# Fitting a nanobody to a charged helical face of 4a-hydroxytetrahydrobiopterin dehydratase

This site on a bacterial 4a-hydroxytetrahydrobiopterin dehydratase poses a problem of mixed chemistry. Its helices present acids and arginines side by side, with alanines and leucines between them, so a binder has to cover small nonpolar patches while accommodating charges of both signs. All the structures and binding effects described here are computed, and none has been measured.

Target sequence: MAENGDVVPAGWEPGKGSLVSISKQYTFDRYGVTRDFLDRVADLSEADGYHPNISFGTTYVNITIDARDGEAIGEADRAFALEVDRLAGEVTS

Starting nanobody: QVQLVESGGGLVQAGGSLRLSCAASGFTVESENMYWYRQAPGKEREWVAAILKGSGPTRYADSVKGRFTISRDNAKNTVYLQMNSLKPEDTAVYYCNVLLLNADGTPDDYWGQGTQVTVSA

Structure prediction before any mutation:
Amino acid sequence: MAENGDVVPAGWEPGKGSLVSISKQYTFDRYGVTRDFLDRVADLSEADGYHPNISFGTTYVNITIDARDGEAIGEADRAFALEVDRLAGEVTS
Amino acid sequence: QVQLVESGGGLVQAGGSLRLSCAASGFTVESENMYWYRQAPGKEREWVAAILKGSGPTRYADSVKGRFTISRDNAKNTVYLQMNSLKPEDTAVYYCNVLLLNADGTPDDYWGQGTQVTVSA
């Protein structure tokens, strides 16, 4: 049963064929910014105890967050996504 | 009820120091990532510093690195921002921030009312 409000944060997309993951692509002007973003995501993951699936190139990063309960994106998954969005803002400001 | 109360702002000459405090209630500062932001007149609010939960690392915006130090006192449930070698461009309202899950489980940002820091040339 769907929860109140939106399960997927603004700018994130559900994974193909399932609602058990969400993903977002971030783009940056150059590798140095991409690397800084990746380093900050690593710190967040260590502090939170959760490591998303990450793919990246020189100027982009794709973050995929799998539902922690294996069934549906919950509030903790949504909180992590919002923290990642914050990190993207930090490296581009 | 979640509440963040900043204090310690004021008027200081360039090169001076101030220590800001963020007293928290309704949650435990040790268990959450805690942030300082600032907003100068006519500008977007900008990130200044972070201290990650537990024994997590600290991080700083390039403009304040080496001059500002974020810390917390878990016994007082308070986060601090020690600001040294202040410059006129540090003039802003400084805000404490935390992302928490609401009672209904949805995540939301909480902000204090802010404390004014003014650095004169």

Numbering runs sequentially along each chain rather than by an antibody scheme. In the starting model, the nanobody's CDR2 lies against target R40, D43, A47 and D48, while CDR3 covers the target stretch from E75 to R86. Nanobody Y35 hydrogen-bonds to target E83, and framework residues Y37 and W47 reach target R86 and E90, respectively. Each trial makes swaps in the parent sequence, meaning the best design so far, and is compared with it.

## Trial 1: L52N and P107D

With L52N in CDR2 and P107D in CDR3, predicted binding is essentially unchanged, and the parent sequence stays. L52 packs against target D43 and A47, whereas the asparagine only grazes D43 and L44. P107 rests on target R78, A79 and L82. The aspartate keeps R78 and forms a salt bridge with it, but gives up the nonpolar contacts and sits near the like charge of target E75.

Elsewhere, nanobody Y37 loses its hydrogen bond, W47 leaves target R40, and nanobody K65 comes near that arginine. The new salt bridge may simply offset these costs.

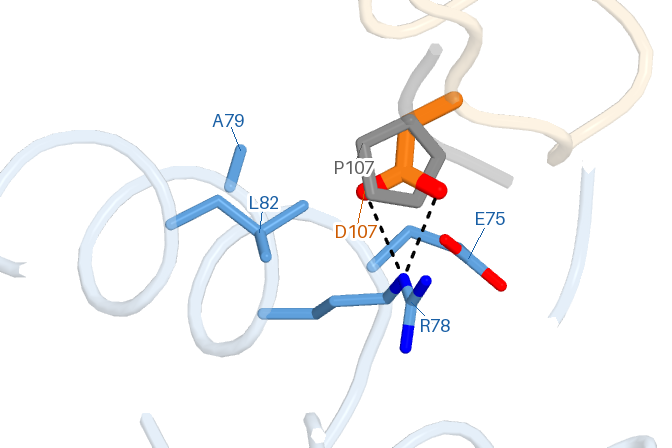
P107D beside target E75, R78, A79 and L82, with the old side chain gray, the new one orange and target residues blue. Dashes in these pictures mark polar contacts in a single prediction; the text follows the consensus of the predictions, so the two can differ.

## Trial 2: N33Y and L101K

The pair N33Y and L101K is predicted to bind far worse. In the parent sequence, N33 of CDR1 only brushes target L44, A47 and E83, and L101 of CDR3 packs against target E75. The variant cannot be placed reliably, so its contacts are unknown. A tyrosine may be too large for the space, and a lysine, although complementary to E75, may replace leucine's packing poorly.

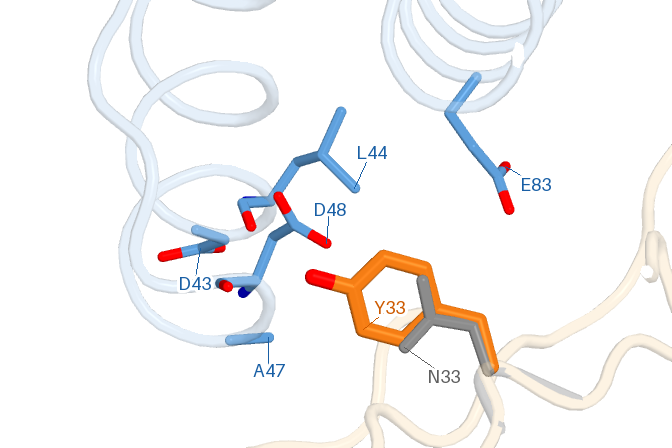
N33Y laid onto the earlier design's pose, with target D43, L44, A47, D48 and E83.

## Trial 3: R59K and L99G

Computed binding goes down sharply with R59K and L99G, and no dependable pose emerges. R59 in CDR2 forms a salt bridge with target D43 and packs against R40 despite their like charges. Lysine keeps the charge but lacks the flat guanidinium group. L99 in CDR3 covers target A79, L82 and E83, and glycine leaves no side chain to do so. Either loss could be responsible.

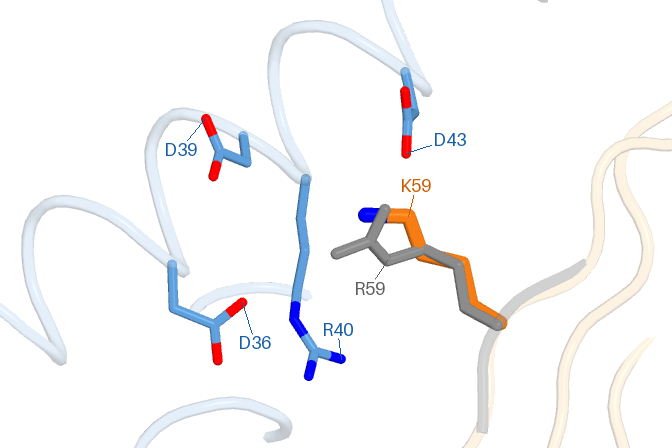
R59K superimposed on the earlier design's pose, near target D36, D39, R40 and D43.

## Trial 4: N33E and R59H

Combining N33E with R59H is expected to reduce affinity greatly. The binding geometry becomes uncertain, but the old contacts suggest reasons. Glutamate puts a negative charge where N33 skims target E83, and histidine, short and mostly neutral, is unlikely to reproduce R59's salt bridge with target D43.

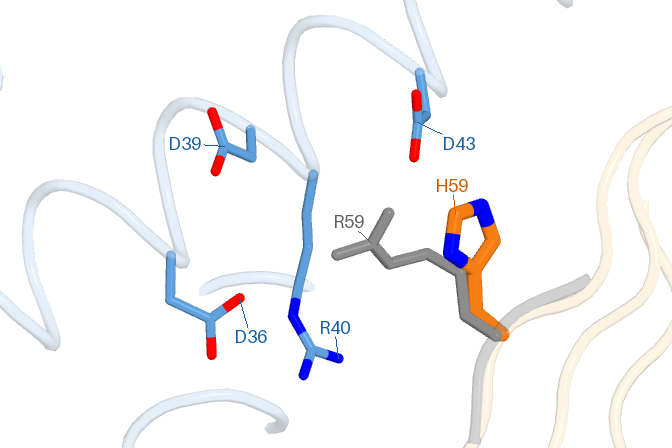
R59H placed on the earlier design's pose, with target D36, D39, R40 and D43.

## Trial 5: L52R and D109E

The variant carrying L52R and D109E ranks worse and has no trustworthy pose. Arginine might pair with target D43, but it also brings bulk and charge to the spot where L52 lies on target A47. D109 in CDR3 forms a salt bridge with target R86. Glutamate preserves the charge, though its extra methylene could misalign the pair.

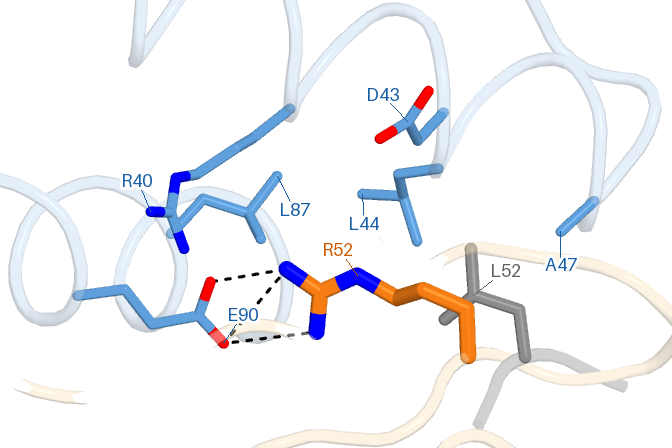
L52R among target R40, D43, L44, A47, L87 and E90.

## Trial 6: L99K and T106H

Together, L99K and T106H are computed to be strongly unfavorable, and the model cannot settle on a placement. T106 in CDR3 makes only glancing contact with target E75 and R78, so the histidine's effect is hard to judge. Lysine at 99 could in principle reach target E83, but it would carry a charge onto the nonpolar A79 and L82 that the leucine covers.

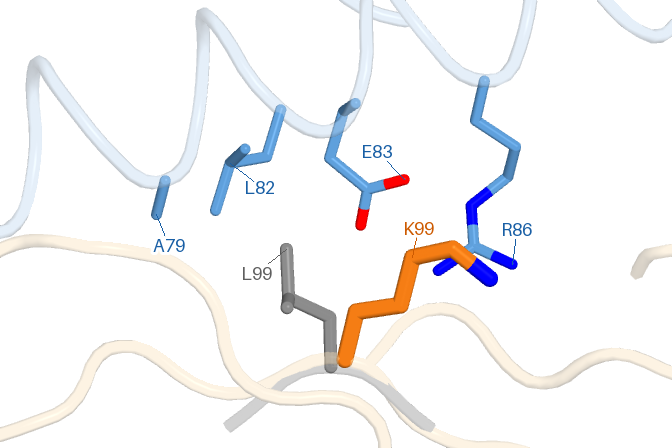
L99K overlaid on the earlier design's pose, facing target A79, L82, E83 and R86.

## Trial 7: L99R and D109E

With L99R and D109E, the nanobody is predicted to bind worse, again without a reliable pose. Arginine would put a positive charge over the leucine's patch and near target R86, the partner of nanobody D109. Glycine, lysine and arginine at 99 all accompany losses, which is consistent with a need for nonpolar packing, although each comes with a second swap.

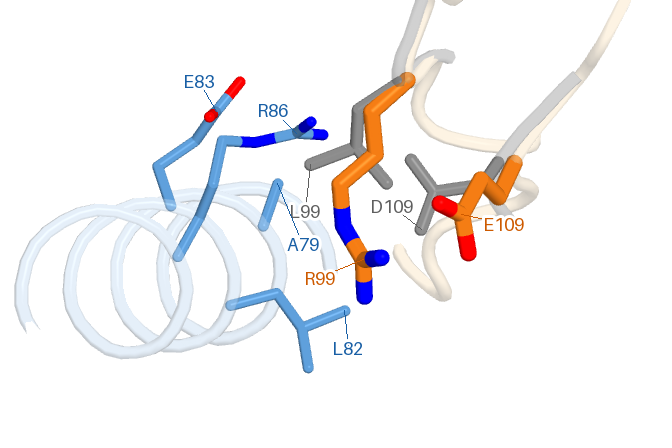
L99R and D109E mapped onto the earlier design's pose, with target A79, L82, E83 and R86.

## Trial 8: L101P and D109E

L101P paired with D109E is expected to reduce affinity. How this variant docks is unresolved. Proline constrains the CDR3 backbone and may not reach target E75 as leucine does. D109E recurs in variants that fare worse, which casts suspicion on lengthening the partner of target R86 without isolating that effect.

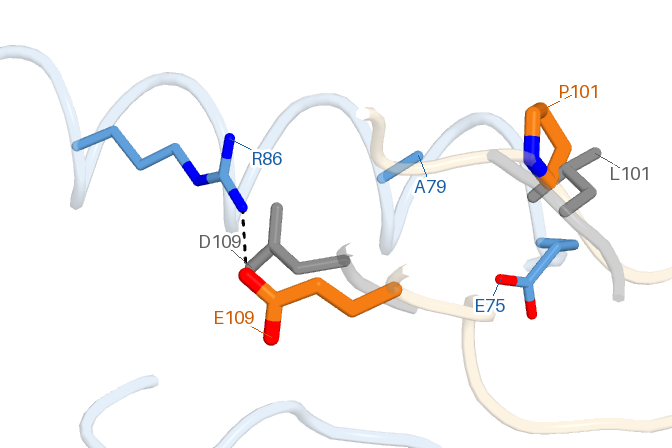
L101P and D109E with target E75, A79 and R86.

## Trial 9: P57K and G105R

Computed binding goes up with P57K and G105R, and this variant becomes the parent sequence. P57 in CDR2 packs against target D43, and the lysine keeps that contact while adding a salt bridge. In CDR3, G105 scarcely meets target E75, whereas R105 makes a hydrogen bond to it involving the backbone. Nanobody W47 loses its packing on target R40.

Both swaps bring positive charge toward target acids without removing a large hydrophobic side chain. That plausibly explains the gain, though their shares cannot be separated.

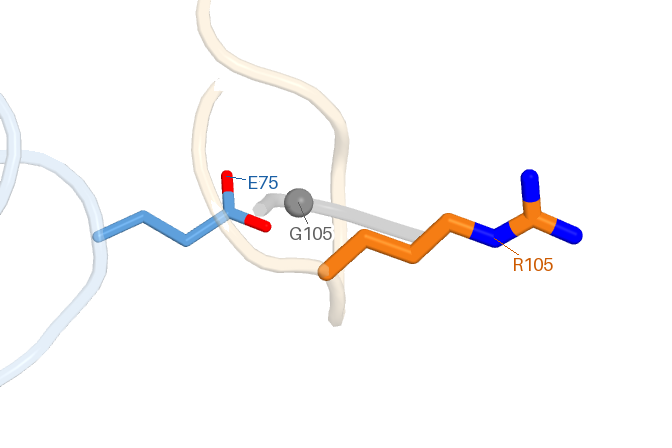
G105R next to target E75.

## Trial 10: R59Y and P107R

Introducing R59Y and P107R is computed to be very unfavorable, leaving no credible pose. In the new parent sequence, R59 still lies against target R40 but now pairs with E90, a salt bridge that tyrosine cannot make. P107 now packs on target E75, R78 and A79, where an arginine might be repelled by R78 even as it approaches the acid.

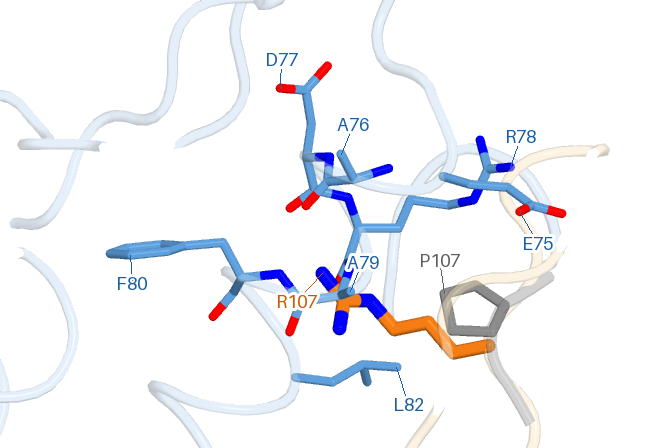
P107R laid onto the earlier design's pose, with target E75, A76, D77, R78, A79, F80 and L82.

## Trial 11: L101V and D109S

The L101V and D109S variant ranks far worse, and its position on the target is uncertain. Valine is nonpolar but may be too short to cover target E75 and A76 as L101 now does. Serine removes the charge that pairs with target R86, a likely cost given that nanobody Y35, Y37 and N97 also converge on this arginine.

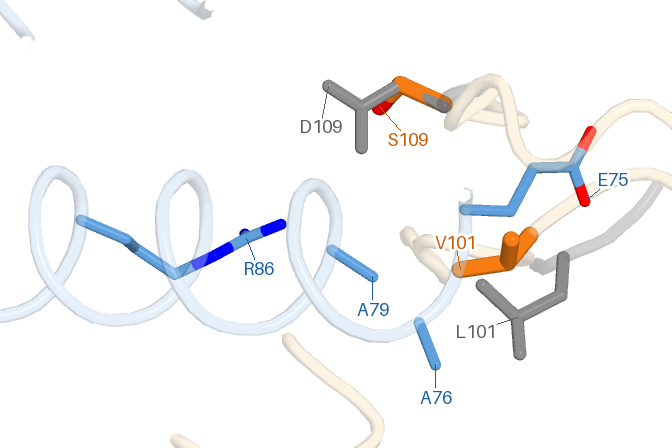
L101V and D109S set on the earlier design's pose, with target E75, A76, A79 and R86.

## Trial 12: K57N and P107D

K57N with P107D is predicted to bind much worse and yields no convincing complex. Asparagine forfeits the lysine's salt bridge to target D43, while aspartate replaces the proline's packing with a charge near target E75. Because P107D is part of the neutral pair in trial 1, K57N is a tempting explanation, but the background and the accompanying swap both differ.

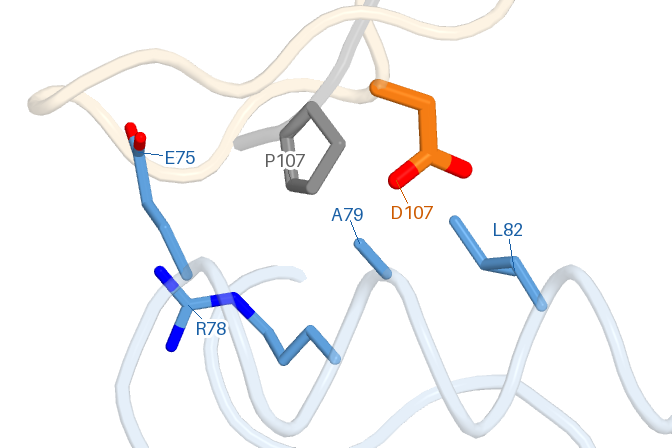
P107D superimposed on the earlier design's pose, beside target E75, R78, A79 and L82.

## Trial 13: L101K and T106K

Computed binding goes down steeply with L101K and T106K, and the pose is left undetermined. L101 sits on target E75 and A76, while T106 lightly touches target D6, E75 and R78. Nearby acids are evidently no guarantee that lysines help. As in trial 2, losing the leucine's packing may cost more than a charge can return.

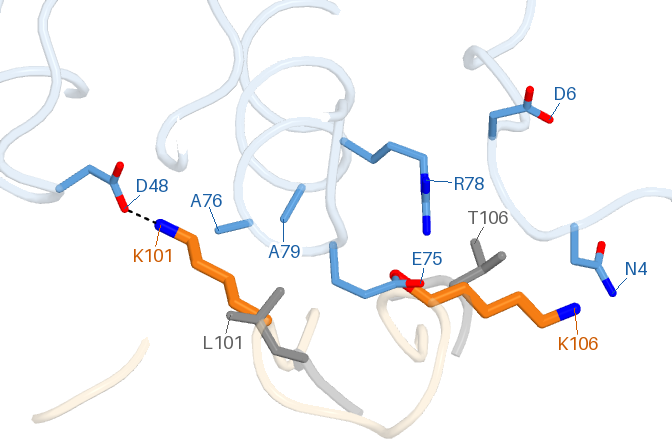
L101K and T106K with target N4, D6, D48, E75, A76, R78 and A79.

## Trial 14: L101I and P107I

The swaps L101I and P107I are expected to enhance affinity, and both enter the parent sequence. L101 packs on target E75 and A76, whereas I101 packs on E75 and A79. I107 retains the proline's contacts with target E75, R78 and A79, and nanobody R105 now packs against E75 too.

The isoleucines probably fit well over the alanine and the aliphatic stems of the charged residues. The contacts change only modestly, however, and neither swap can be credited alone.

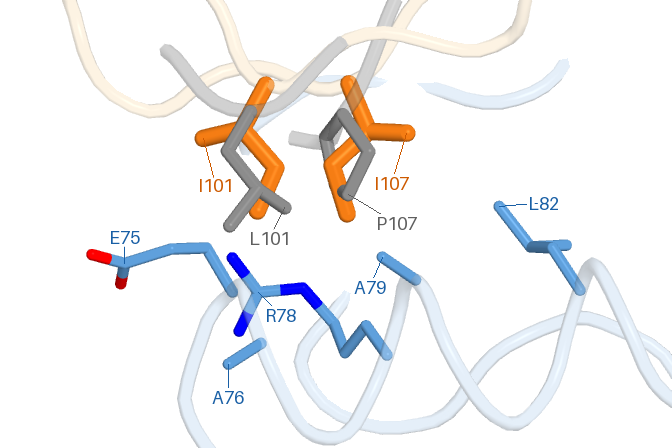
P107I and L101I against target E75, A76, R78, A79 and L82.

## Trial 15: T106S and D108T

Adding T106S and D108T in CDR3 is computed to be favorable, and the pair is carried into the parent sequence. Neither threonine nor serine at 106 has a persistent target contact here. D108 has none either, and T108 just grazes target E3. The contacts do not explain the gain, though removing a negative charge near that acid, or altering the loop's shape, could contribute.

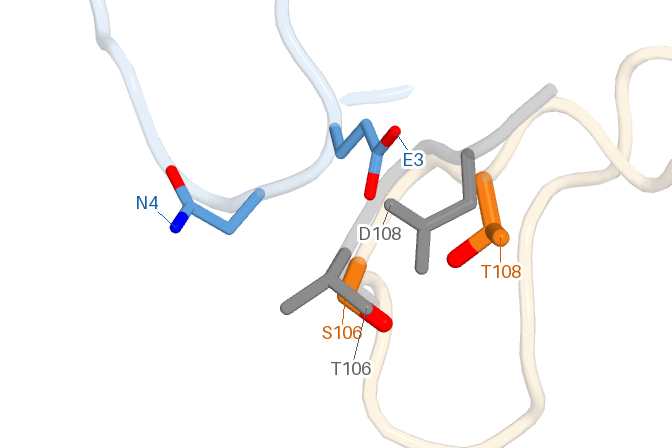
T106S and D108T with target E3 and N4.

## Trial 16: R105G and S106L

With R105G and S106L the design ranks far worse, so the parent sequence is kept. R105 packs on target E75, which glycine hardly reaches, and L106 merely brushes the same acid where serine had no stable contact. Nanobody I107 gains a backbone hydrogen bond to E75 but loses target R78, while nanobody L99 and I101 both lose target A79. The pair appears to shift CDR3 and loosen its packing beyond the swapped positions.

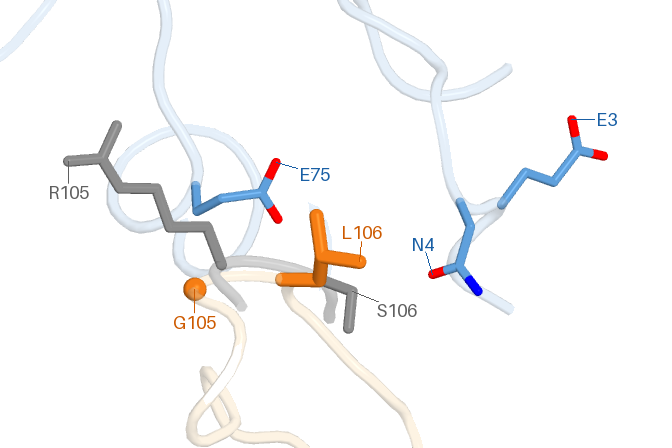
R105G and S106L near target E3, N4 and E75.

## What the predictions favor

The best design is the one from trial 15, carrying P57K, L101I, G105R, T106S, P107I and D108T. It is predicted to bind far better than the starting nanobody, with a confidently modelled interface.

Final nanobody: QVQLVESGGGLVQAGGSLRLSCAASGFTVESENMYWYRQAPGKEREWVAAILKGSGKTRYADSVKGRFTISRDNAKNTVYLQMNSLKPEDTAVYYCNVLLINADRSITDYWGQGTQVTVSA

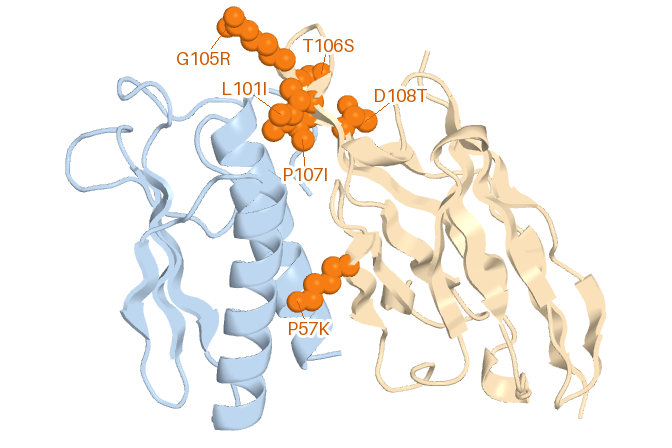
The final complex, with the target pale blue, the nanobody pale orange and side chains that differ from the start as orange spheres.

The predictions favor an aliphatic cover around target A79. Nanobody L99 spans target A79, L82 and E83, while I101 and I107 extend the cover to E75, A76 and R78. Positive residues suit the flanking acids, with nanobody K53 on target D48, K57 on D43, R59 on E90 and R105 against E75. Target R86 is held by a short acid, nanobody D109, along with Y35, Y37 and N97. Nanobody L52 and W47 add packing on target D43 and E90, and the best design has small polar residues at 106 and 108.

Since every swap is tested in a pair, the cautions are inferences. The predictions argue against making nanobody 99 or 101 basic or smaller, replacing R59 or D109 even conservatively, giving up K57 or R105, and putting larger side chains at 33 or 106. On this face, added charge appears to help where it preserves the existing nonpolar packing.